# Side-chain replacements in a nanobody against YigZ

The target was the IMPACT family member YigZ from the Terrabacteria group.

Target sequence: MSYVVDKSYINEIVVEKSRFIALLHPLSSETAFDEYLAEAKKTYKDARHYTYAFRYRNLERASDDGEPQNTAGLPLLNLLKNHDLVNTAVIVVRYFGGKKLGAGRLLRTYVDAGNRVINEAKKFLEVPAFKYEIVVPISDFERTRHYLEKDGFIIDDADFSSLDVKVCVRASKEVSEAFENRYNVVSKSEAVMLKECSDEGN

Starting nanobody, numbered sequentially and not by an antibody scheme: EVQLVESGGGLVQPGGSLTLSCAASGFRFSVRNMAWYRQAPGKKRELVAAIYPLGSTEYMDSVKGRFTISRDNAKNSVYLQMNSLRAEDTAVYYCARLGIFGNTPYSWGQGTLVTVSS

The two are predicted to dock like this:
């Protein structure tokens, strides 16, 4: 099973006065990574190293960015694989603290930094869904909204008129028949939605 | 350059509704975290809602269930549907482009005033 993350996550560790700032971020396209790397360099200026790995569909890239060969990029890529993360980038920014760690300890430090940020992140499955427009009375909107959010439906938009609300909802295909029987559906199209995983994959 | 243009503010009675819009330009909208902030007179600017590139959202507790943030990547636009408005929602509302990391606001619009009053 492959997982994605929904937003950026950040974690920092300090080892021998070196700061390792791990940045985890979803990728919506291959070219989006260049912007994320540029943003990391703009946010965390003048760091010694901007190491990274990413997976996007079948594409994999990694960089040690001047660290010893295979001490940062490849270990970070292996972390993404071991956590079954796809369409995700990890960047680790290092400010040098004046003390060399040696290649083995350096590798373990990059793995530790990456693991911490990945373990903090909420993981999601991309699941097949339908996007619906439904119509409910205004008097029922708060109850409907609460029910939908409690059951994990995604409300994309709500358009109020004098007596009714047109609500744009994403529902998984698993519950689509029950949803269609319950609500006045005025349109239906194919979509995806993110299903949060409380039990992160092995 | 980066521009964020808010619209849709106005005077509304308690219990009423408004939709705020934000037209964005000058950056790659589809990869950016976007947010609405508000600032009431004499108060610090506070986060109201955030929306991430893949559509997940976060809300401050006091607006949860009443406000809905949404985005349209094709139109480079962010929306805030505000329902069941209360007097304490009176503020200038700002569209914000967040940093990719840490959700720090990088850019603001000029703001649109929402007044909730009888």
């Amino acid at each position: 099973m492959s997982y994605v993350v929904d937003k950026s996550y950040i974690n920092e560790i300090v080892v021998e006065k070196s700061r390792f700032i791990a940045l985890l971020h979803p990728l919506s396209s291959e070219t989006a990574f260049d912007e994320y790397l540029a943003e990391a360099k703009k946010t965390y200026k003048d760091a010694r190293h901007y190491t990274y790995a990413f997976r996007y569909r079948n594409l994999e890239r990694a960089s040690d960015d001047g660290e010893p060969q295979n001490t940062a990029g490849l270990p970070l890529l292996n972390l993404l694989k071991n956590h079954d993360l796809v369409n995700t980038a990890v960047i680790v920014v290092r400010y040098f603290g004046g003390k060399k760690l040696g290649a083995g300890r350096l590798l373990r430090t990059y793995v530790d930094a990456g693991n911490r940020v990945i373990n903090e992140a909420k993981k999601f499955l991309e699941v097949p869904a339908f996007k619906y427009e439904i119509v409910v009375p205004i008097s029922d909107f708060e109850r409907t909204r609460h029910y939908l959010e409690k059951d994990g439906f995604i409300i994309d938009d709500a358009d109020f008129s004098s007596l009714d609300v047109k609500v744009c909802v994403r529902a998984s295909k698993e519950v689509s028949e029950a949803f269609e029987n319950r609500y006045n559906v005025v349109s239906k199209s194919e979509a995806v939605m993110l299903k949060e995983c409380s039990d992160e994959g092995n | 350059e980066v521009q964020l243009v808010e619209s849709g503010g106005g005077l509304v009675q308690p219990g009423g509704s408004l939709t705020l819009s934000c037209a964005a330009s000058g950056f790659r909208f589809s990869v950016r975290n976007m947010a609405w902030y508000r600032q009431a007179p004499g108060k610090k600017r506070e986060l109201v809602a955030a929306i991430y590139p893949l559509g997940s959202t976060e809300y401050m507790d006091s607006v949860k269930g009443r406000f809905t943030i949404s985005r349209d990547n094709a139109k480079n636009s962010v929306y805030l549907q505000m329902n069941s408005l209360r007097a304490e929602d009176t503020a200038v509302y700002y569209c914000a482009r967040l940093g990719i990391f840490g959700n720090t606001p990088y850019s603001w619009g000029q703001g649109t005033l929402v007044t909730v009053s009888s």

All structures and changes in binding described here were predicted by computation, not measured.

## Mutant 1: R32K

The CDR1 replacement R32K was predicted to be deleterious relative to the starting nanobody, which remained the reference, the best design so far. Binder Arg32 had formed salt bridges with target Glu35 and Glu39, a helical turn apart. Lysine kept the charge, but the mutant could not be placed reliably, suggesting that arginine's broad guanidinium group better suited the paired carboxylates.

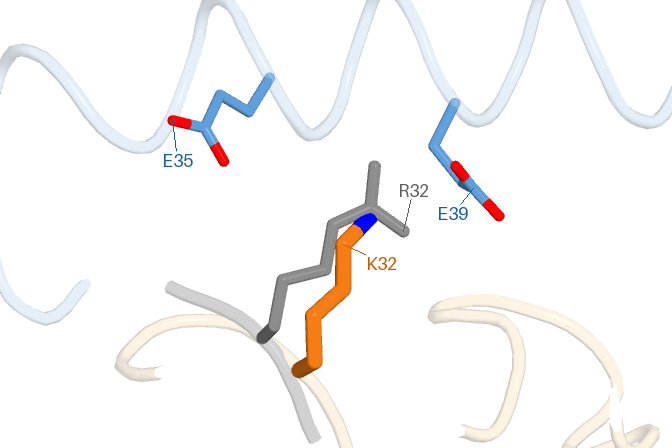
R32K near target Glu35 and Glu39, with the old side chain gray, the new one orange and target residues blue. Each close-up shows one of several predicted models, with close polar atoms joined by dashes; some don't hold up in repeat predictions, and the text doesn't count them.

## Mutant 2: R32T

R32T was also inferior by the score and was dropped. Threonine is short and uncharged, so it presumably could not replace the salt bridges to target Glu35 and Glu39, although the modelled complex was too uncertain to confirm this.

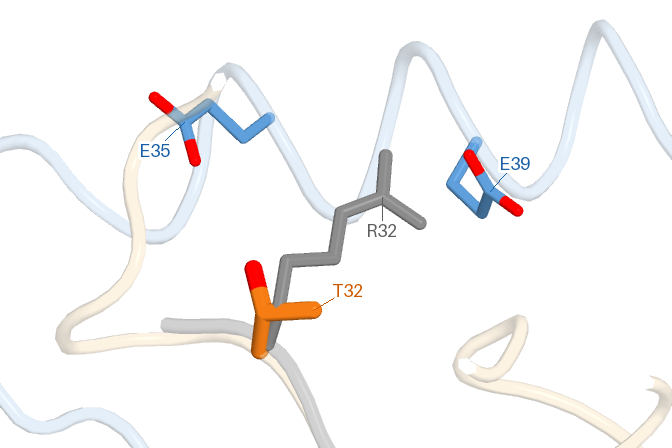
R32T beside target Glu35 and Glu39.

## Mutant 3: I100L

In CDR3, I100L was predicted to be neutral, and the reference stood. Like isoleucine, leucine lay against target His25, Tyr36 and Glu39 and kept the backbone hydrogen bonds to Ser8 and Glu39. Elsewhere, binder Leu54 gained contact with target Ser28, while binder Phe101 lost contact with target His25.

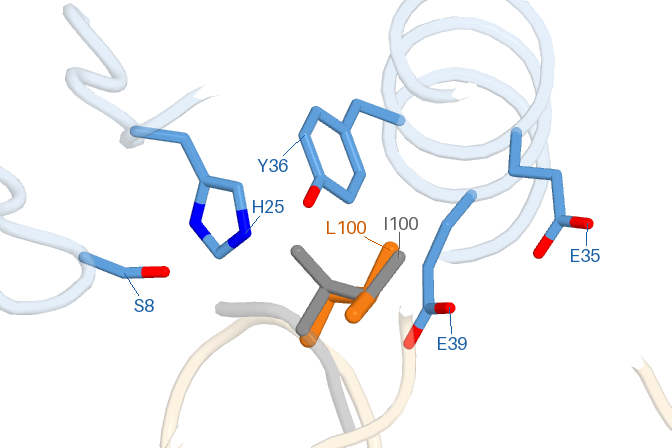
I100L with target Ser8, His25, Glu35, Tyr36 and Glu39.

## Mutant 4: I100Y

The bulkier I100Y was likewise predicted to be neutral and was not kept. Tyrosine preserved isoleucine's contacts and added packing and a hydrogen bond with target Glu35, while binder Phe101 again lost target His25. An extra hydrogen bond need not help, since both partners must give up water to form it.

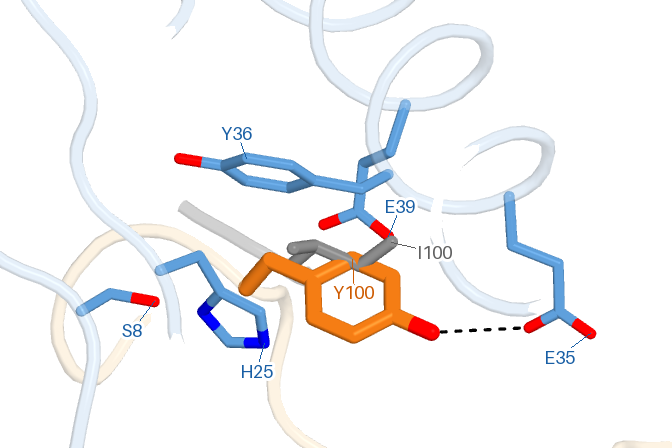
I100Y with target Ser8, His25, Glu35, Tyr36 and Glu39.

## Mutant 5: Y59L

Y59L, in CDR2, was neither superior nor inferior by the score, so tyrosine stayed. Neither side chain engaged the target consistently, which probably explained the tolerance. Binder Phe101 lost its packing against target Tyr36 at no evident cost.

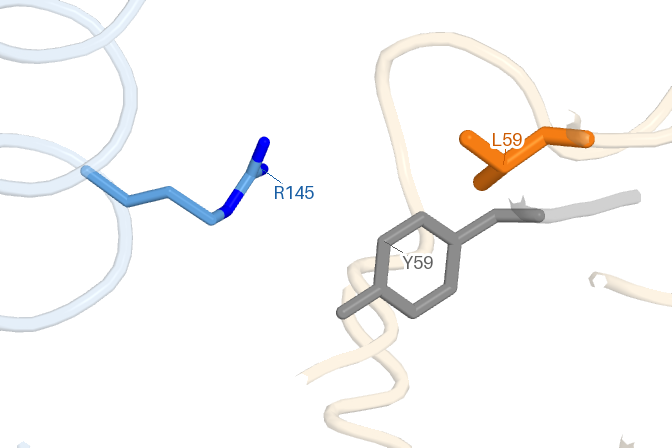
Y59L with target Arg145.

## Mutant 6: F101N

The CDR3 replacement F101N was predicted to be strongly deleterious and was rejected. Binder Phe101 had nestled among target strand residues Ile10, Leu23 and His25 and the Tyr36, Glu39 and Ala40 stretch. With asparagine, no dependable binding arrangement emerged. A small polar amide was probably a poor substitute for an aromatic ring in this largely hydrophobic site.

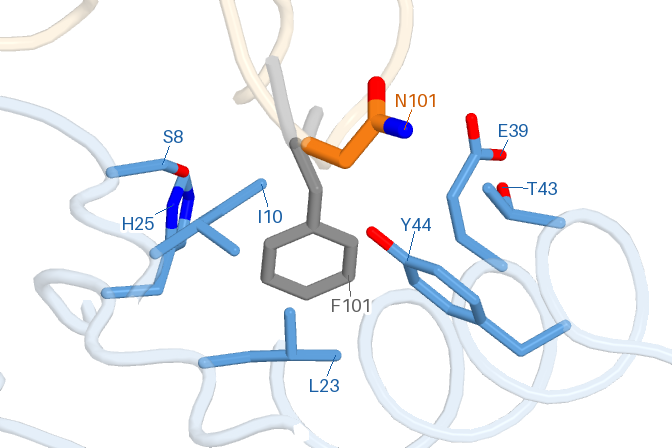
F101N laid onto the reference pose, among target Ser8, Ile10, Leu23, His25, Glu39, Thr43 and Tyr44.

## Mutant 7: S56K

By the score, S56K in CDR2 was far inferior, and serine was retained. Binder Ser56 had sat against target Asp6 and hydrogen-bonded to it. Although lysine offered a complementary charge, the mutant's position on the target was uncertain. A close fit may have mattered more here than charge.

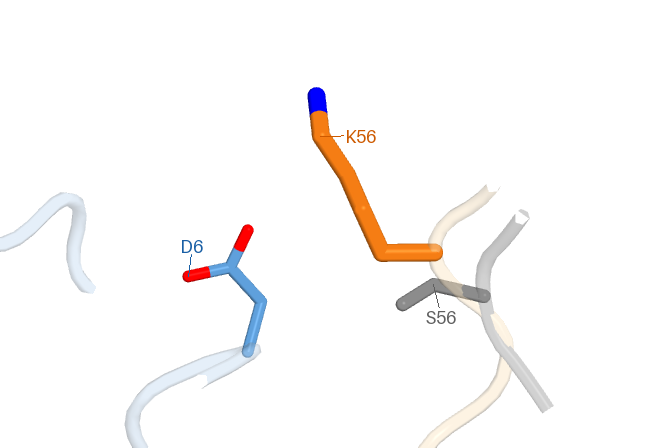
S56K beside target Asp6.

## Mutant 8: I100V

I100V was predicted to be neutral and left the reference unchanged. Valine still touched target His25, Tyr36 and Glu39, but the backbone hydrogen bonds disappeared, as did the salt bridge from binder Arg32 to target Glu39. Position 100 appeared to accept hydrophobic side chains of quite different sizes.

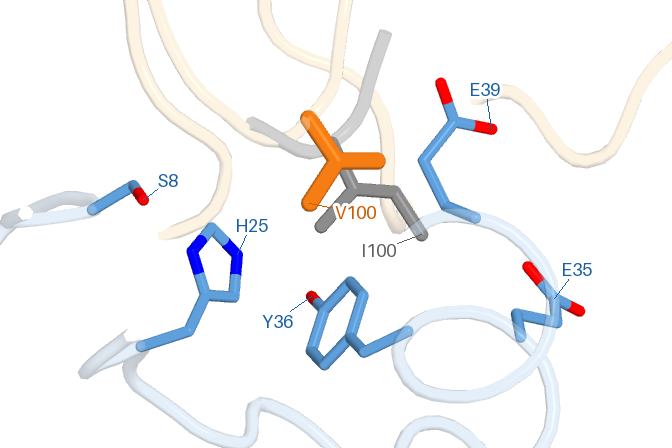
I100V with target Ser8, His25, Glu35, Tyr36 and Glu39.

## Mutant 9: R28T

R28T, in CDR1, was predicted to be beneficial, and this mutant became the reference. Binder Arg28 had hydrogen-bonded to target Ser29 and Thr31, whereas threonine bonded to Glu35 on the helix. Binder framework residue Asn83 also gained a hydrogen bond to target Glu142, while binder Phe101 lost target His25. A short side chain gives up less freedom on binding, which may have contributed.

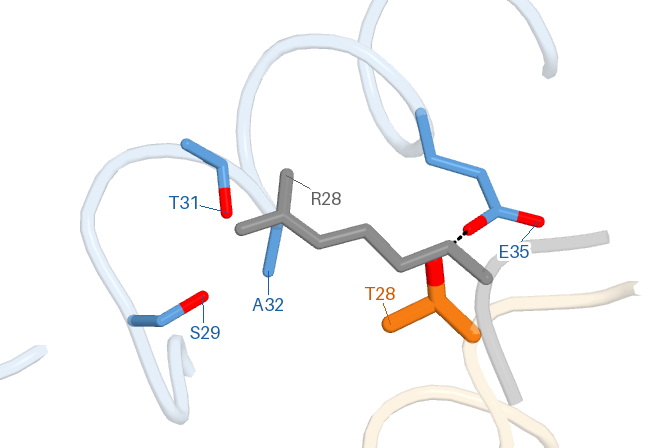
R28T with target Ser29, Thr31, Ala32 and Glu35.

## Mutant 10: R32K

On the Thr28 background, R32K was again predicted to be deleterious and was discarded. This time the contacts could be read: lysine held target Glu39 but not Glu35, where arginine had bridged both. Packing gained by binder Val31 on target Tyr36 and by binder Phe101 on target His25 apparently did not compensate.

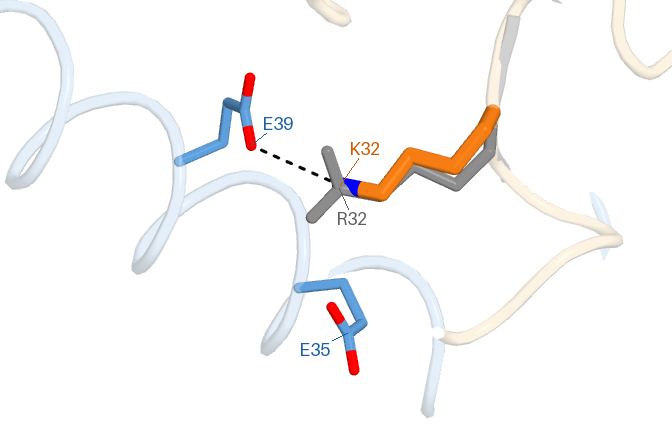
R32K beside target Glu35 and Glu39.

## Mutant 11: S30Y

The CDR1 mutant S30Y was inferior by the score and was set aside. Binder Ser30 had hydrogen-bonded to target Ser28, whereas tyrosine reached the neighbouring Ser29. Binder Tyr106 also lost its packing against target Glu39. The larger ring may have disturbed how the nanobody sat against this loop.

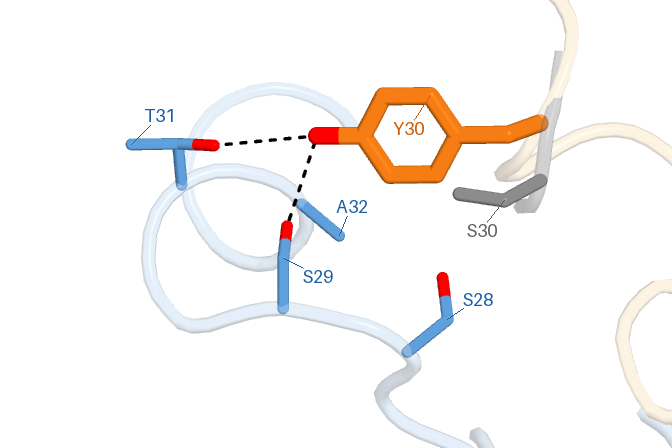
S30Y with target Ser28, Ser29, Thr31 and Ala32.

## Mutant 12: P53Y

P53Y, in CDR2, was predicted to be strongly deleterious, so proline stayed. Binder Pro53 had only grazed target Asp6 and His25, yet tyrosine yielded no trustworthy complex. Such light contacts did not explain the loss. Proline may have shaped the loop, or tyrosine may have lacked room.

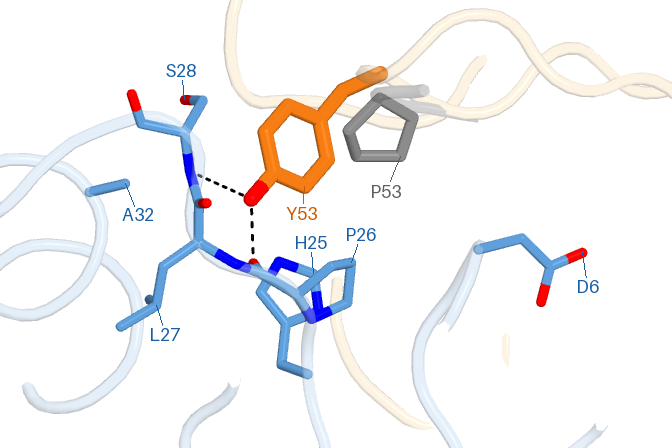
P53Y among target Asp6, His25, Pro26, Leu27, Ser28 and Ala32.

## Mutant 13: S56G

S56G was far inferior to the reference by the score and was rejected. Binder Ser56 had hydrogen-bonded to target Asp6, and without its hydroxyl the nanobody could not be positioned with confidence. Together with S56K, this suggested a need for a small side chain able to donate a hydrogen bond.

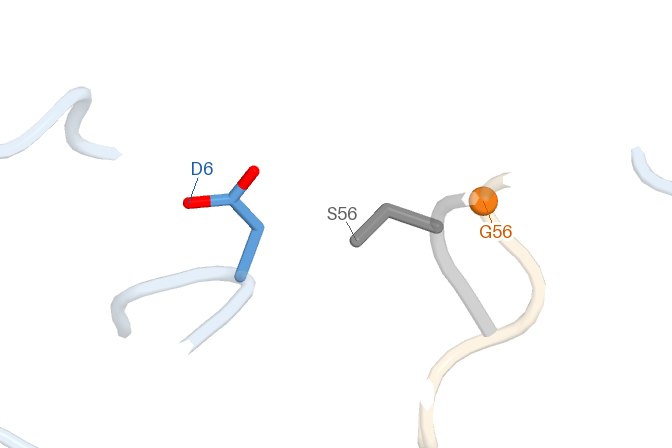
S56G beside target Asp6.

## Mutant 14: V31R

In CDR1, V31R was predicted to be strongly deleterious and was not adopted. In the reference, binder Val31 rested against Ala32 of the target helix. The arginine mutant had no reliable placement, plausibly because a long, charged side chain did not suit a close nonpolar contact.

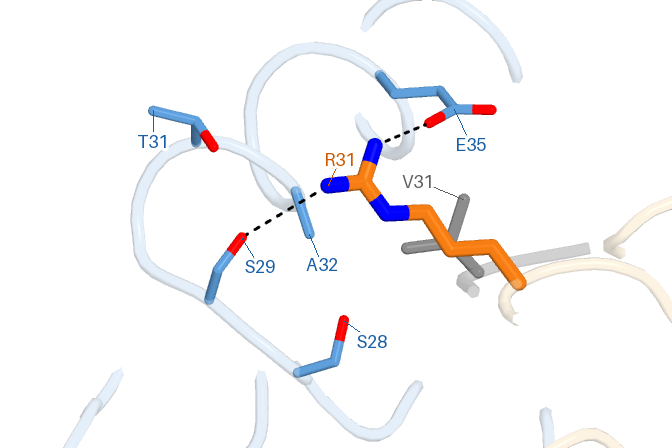
V31R with target Ser28, Ser29, Thr31, Ala32 and Glu35.

## Mutant 15: E58R

The CDR2 charge reversal E58R was inferior by the score, and glutamate was kept. Binder Glu58 had formed a salt bridge with target Lys7, whereas arginine found no lasting partner. Placing a positive charge near that lysine probably turned attraction into repulsion.

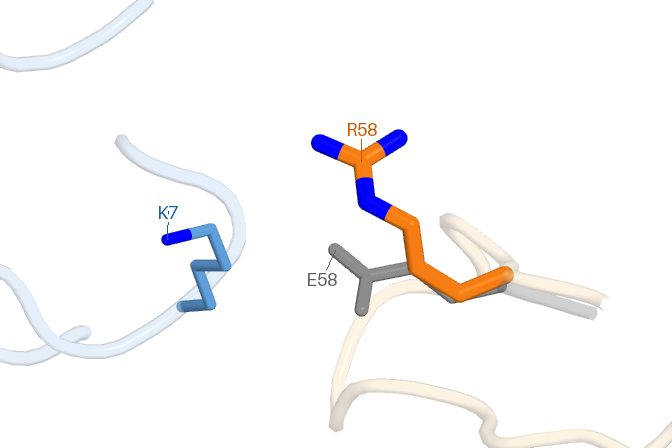
E58R beside target Lys7.

## Mutant 16: G99Q

G99Q, in CDR3, was predicted to be beneficial and joined R28T in the reference. Binder Gly99 had only brushed target Glu39, and glutamine made no persistent contact. Elsewhere, binder Val31 gained packing and a backbone hydrogen bond with target Tyr36, and binder Leu54 reached target Val4. Binder Arg32, Glu58 and Asn83 lost their links to target Glu39, Lys7 and Glu142, respectively. This mixed exchange did not clearly explain the gain, though replacing glycine may have stiffened the loop.

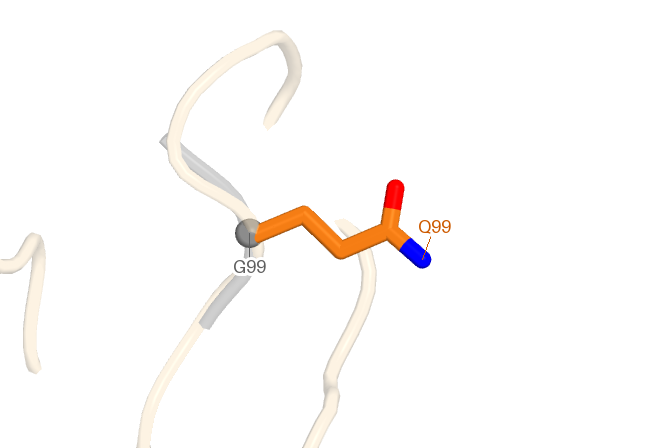
G99Q with the old binder laid onto the new pose and no target residue close enough to draw.

## Mutant 17: Y106D

The CDR3 replacement Y106D was superior by the score and was carried forward. Binder Tyr106 had no stable target contact in the reference, and neither did aspartate. In CDR2, however, binder Tyr52 and Leu54 gained packing against target Asp6, and Leu54 added a backbone hydrogen bond to it. The benefit therefore seemed indirect, perhaps reflecting a shift in how the nanobody sat.

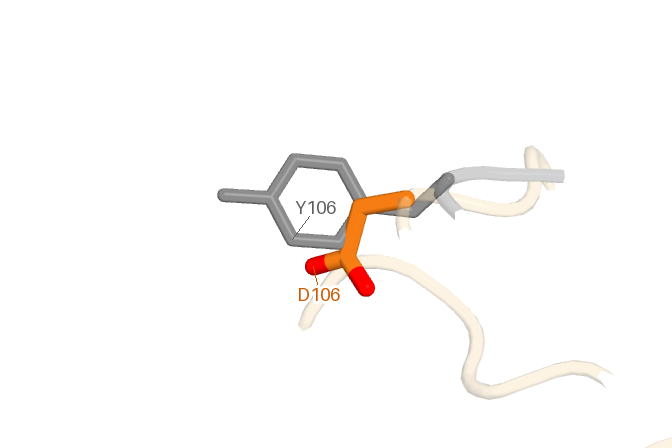
Y106D, with no target residue close enough to draw.

## The design with R28T, G99Q and Y106D

The best design overall combined these three replacements. It was far superior to the starting nanobody by the score, and its interface was predicted with confidence.

Final sequence: EVQLVESGGGLVQPGGSLTLSCAASGFTFSVRNMAWYRQAPGKKRELVAAIYPLGSTEYMDSVKGRFTISRDNAKNSVYLQMNSLRAEDTAVYYCARLQIFGNTPDSWGQGTLVTVSS

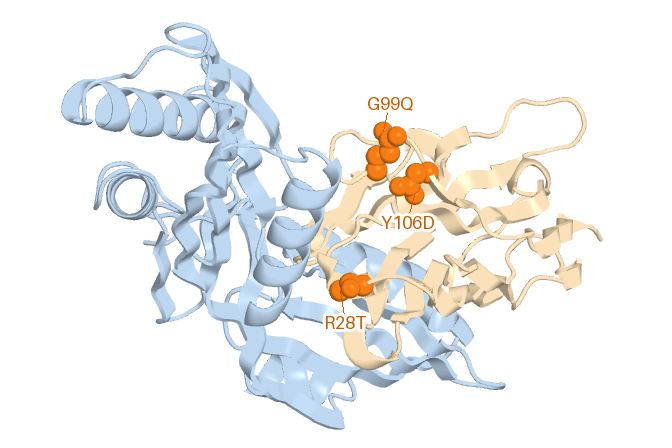
The whole final complex, with the target pale blue, the binder pale orange and side chains that differ from the start as orange spheres.

## What YigZ wanted from a binder

The predictions favored a hydrophobic aromatic anchor at binder position 101, where phenylalanine finally lay against target Ser8, Tyr9, Ile10, Leu23 and His25. They also favored a CDR2 fitted closely around target Asp6, with Pro53 preserved, a small hydroxyl at Ser56 and an acidic Glu58 facing target Lys7. Binder Tyr52 and Leu54 added contacts there, and framework Gln81, Asn83 and Ser84 met target Phe160 or Glu142, but none of those five was varied.

In CDR1, compact side chains were preferred: Thr28 toward target Glu35, Ser30 toward target Ser28, and Val31 against the helix. Arginine outranked lysine and threonine at binder position 32, although its salt bridges were absent from the final interface. Positions 59 and 100 tolerated the replacements tried, while Gln99 and Asp106 were favored without steady contacts of their own.

The predictions argued against a small polar residue at binder position 101, bulky residues at 30, 31 and 53, a long side chain or none at 56, and a positive charge at 58.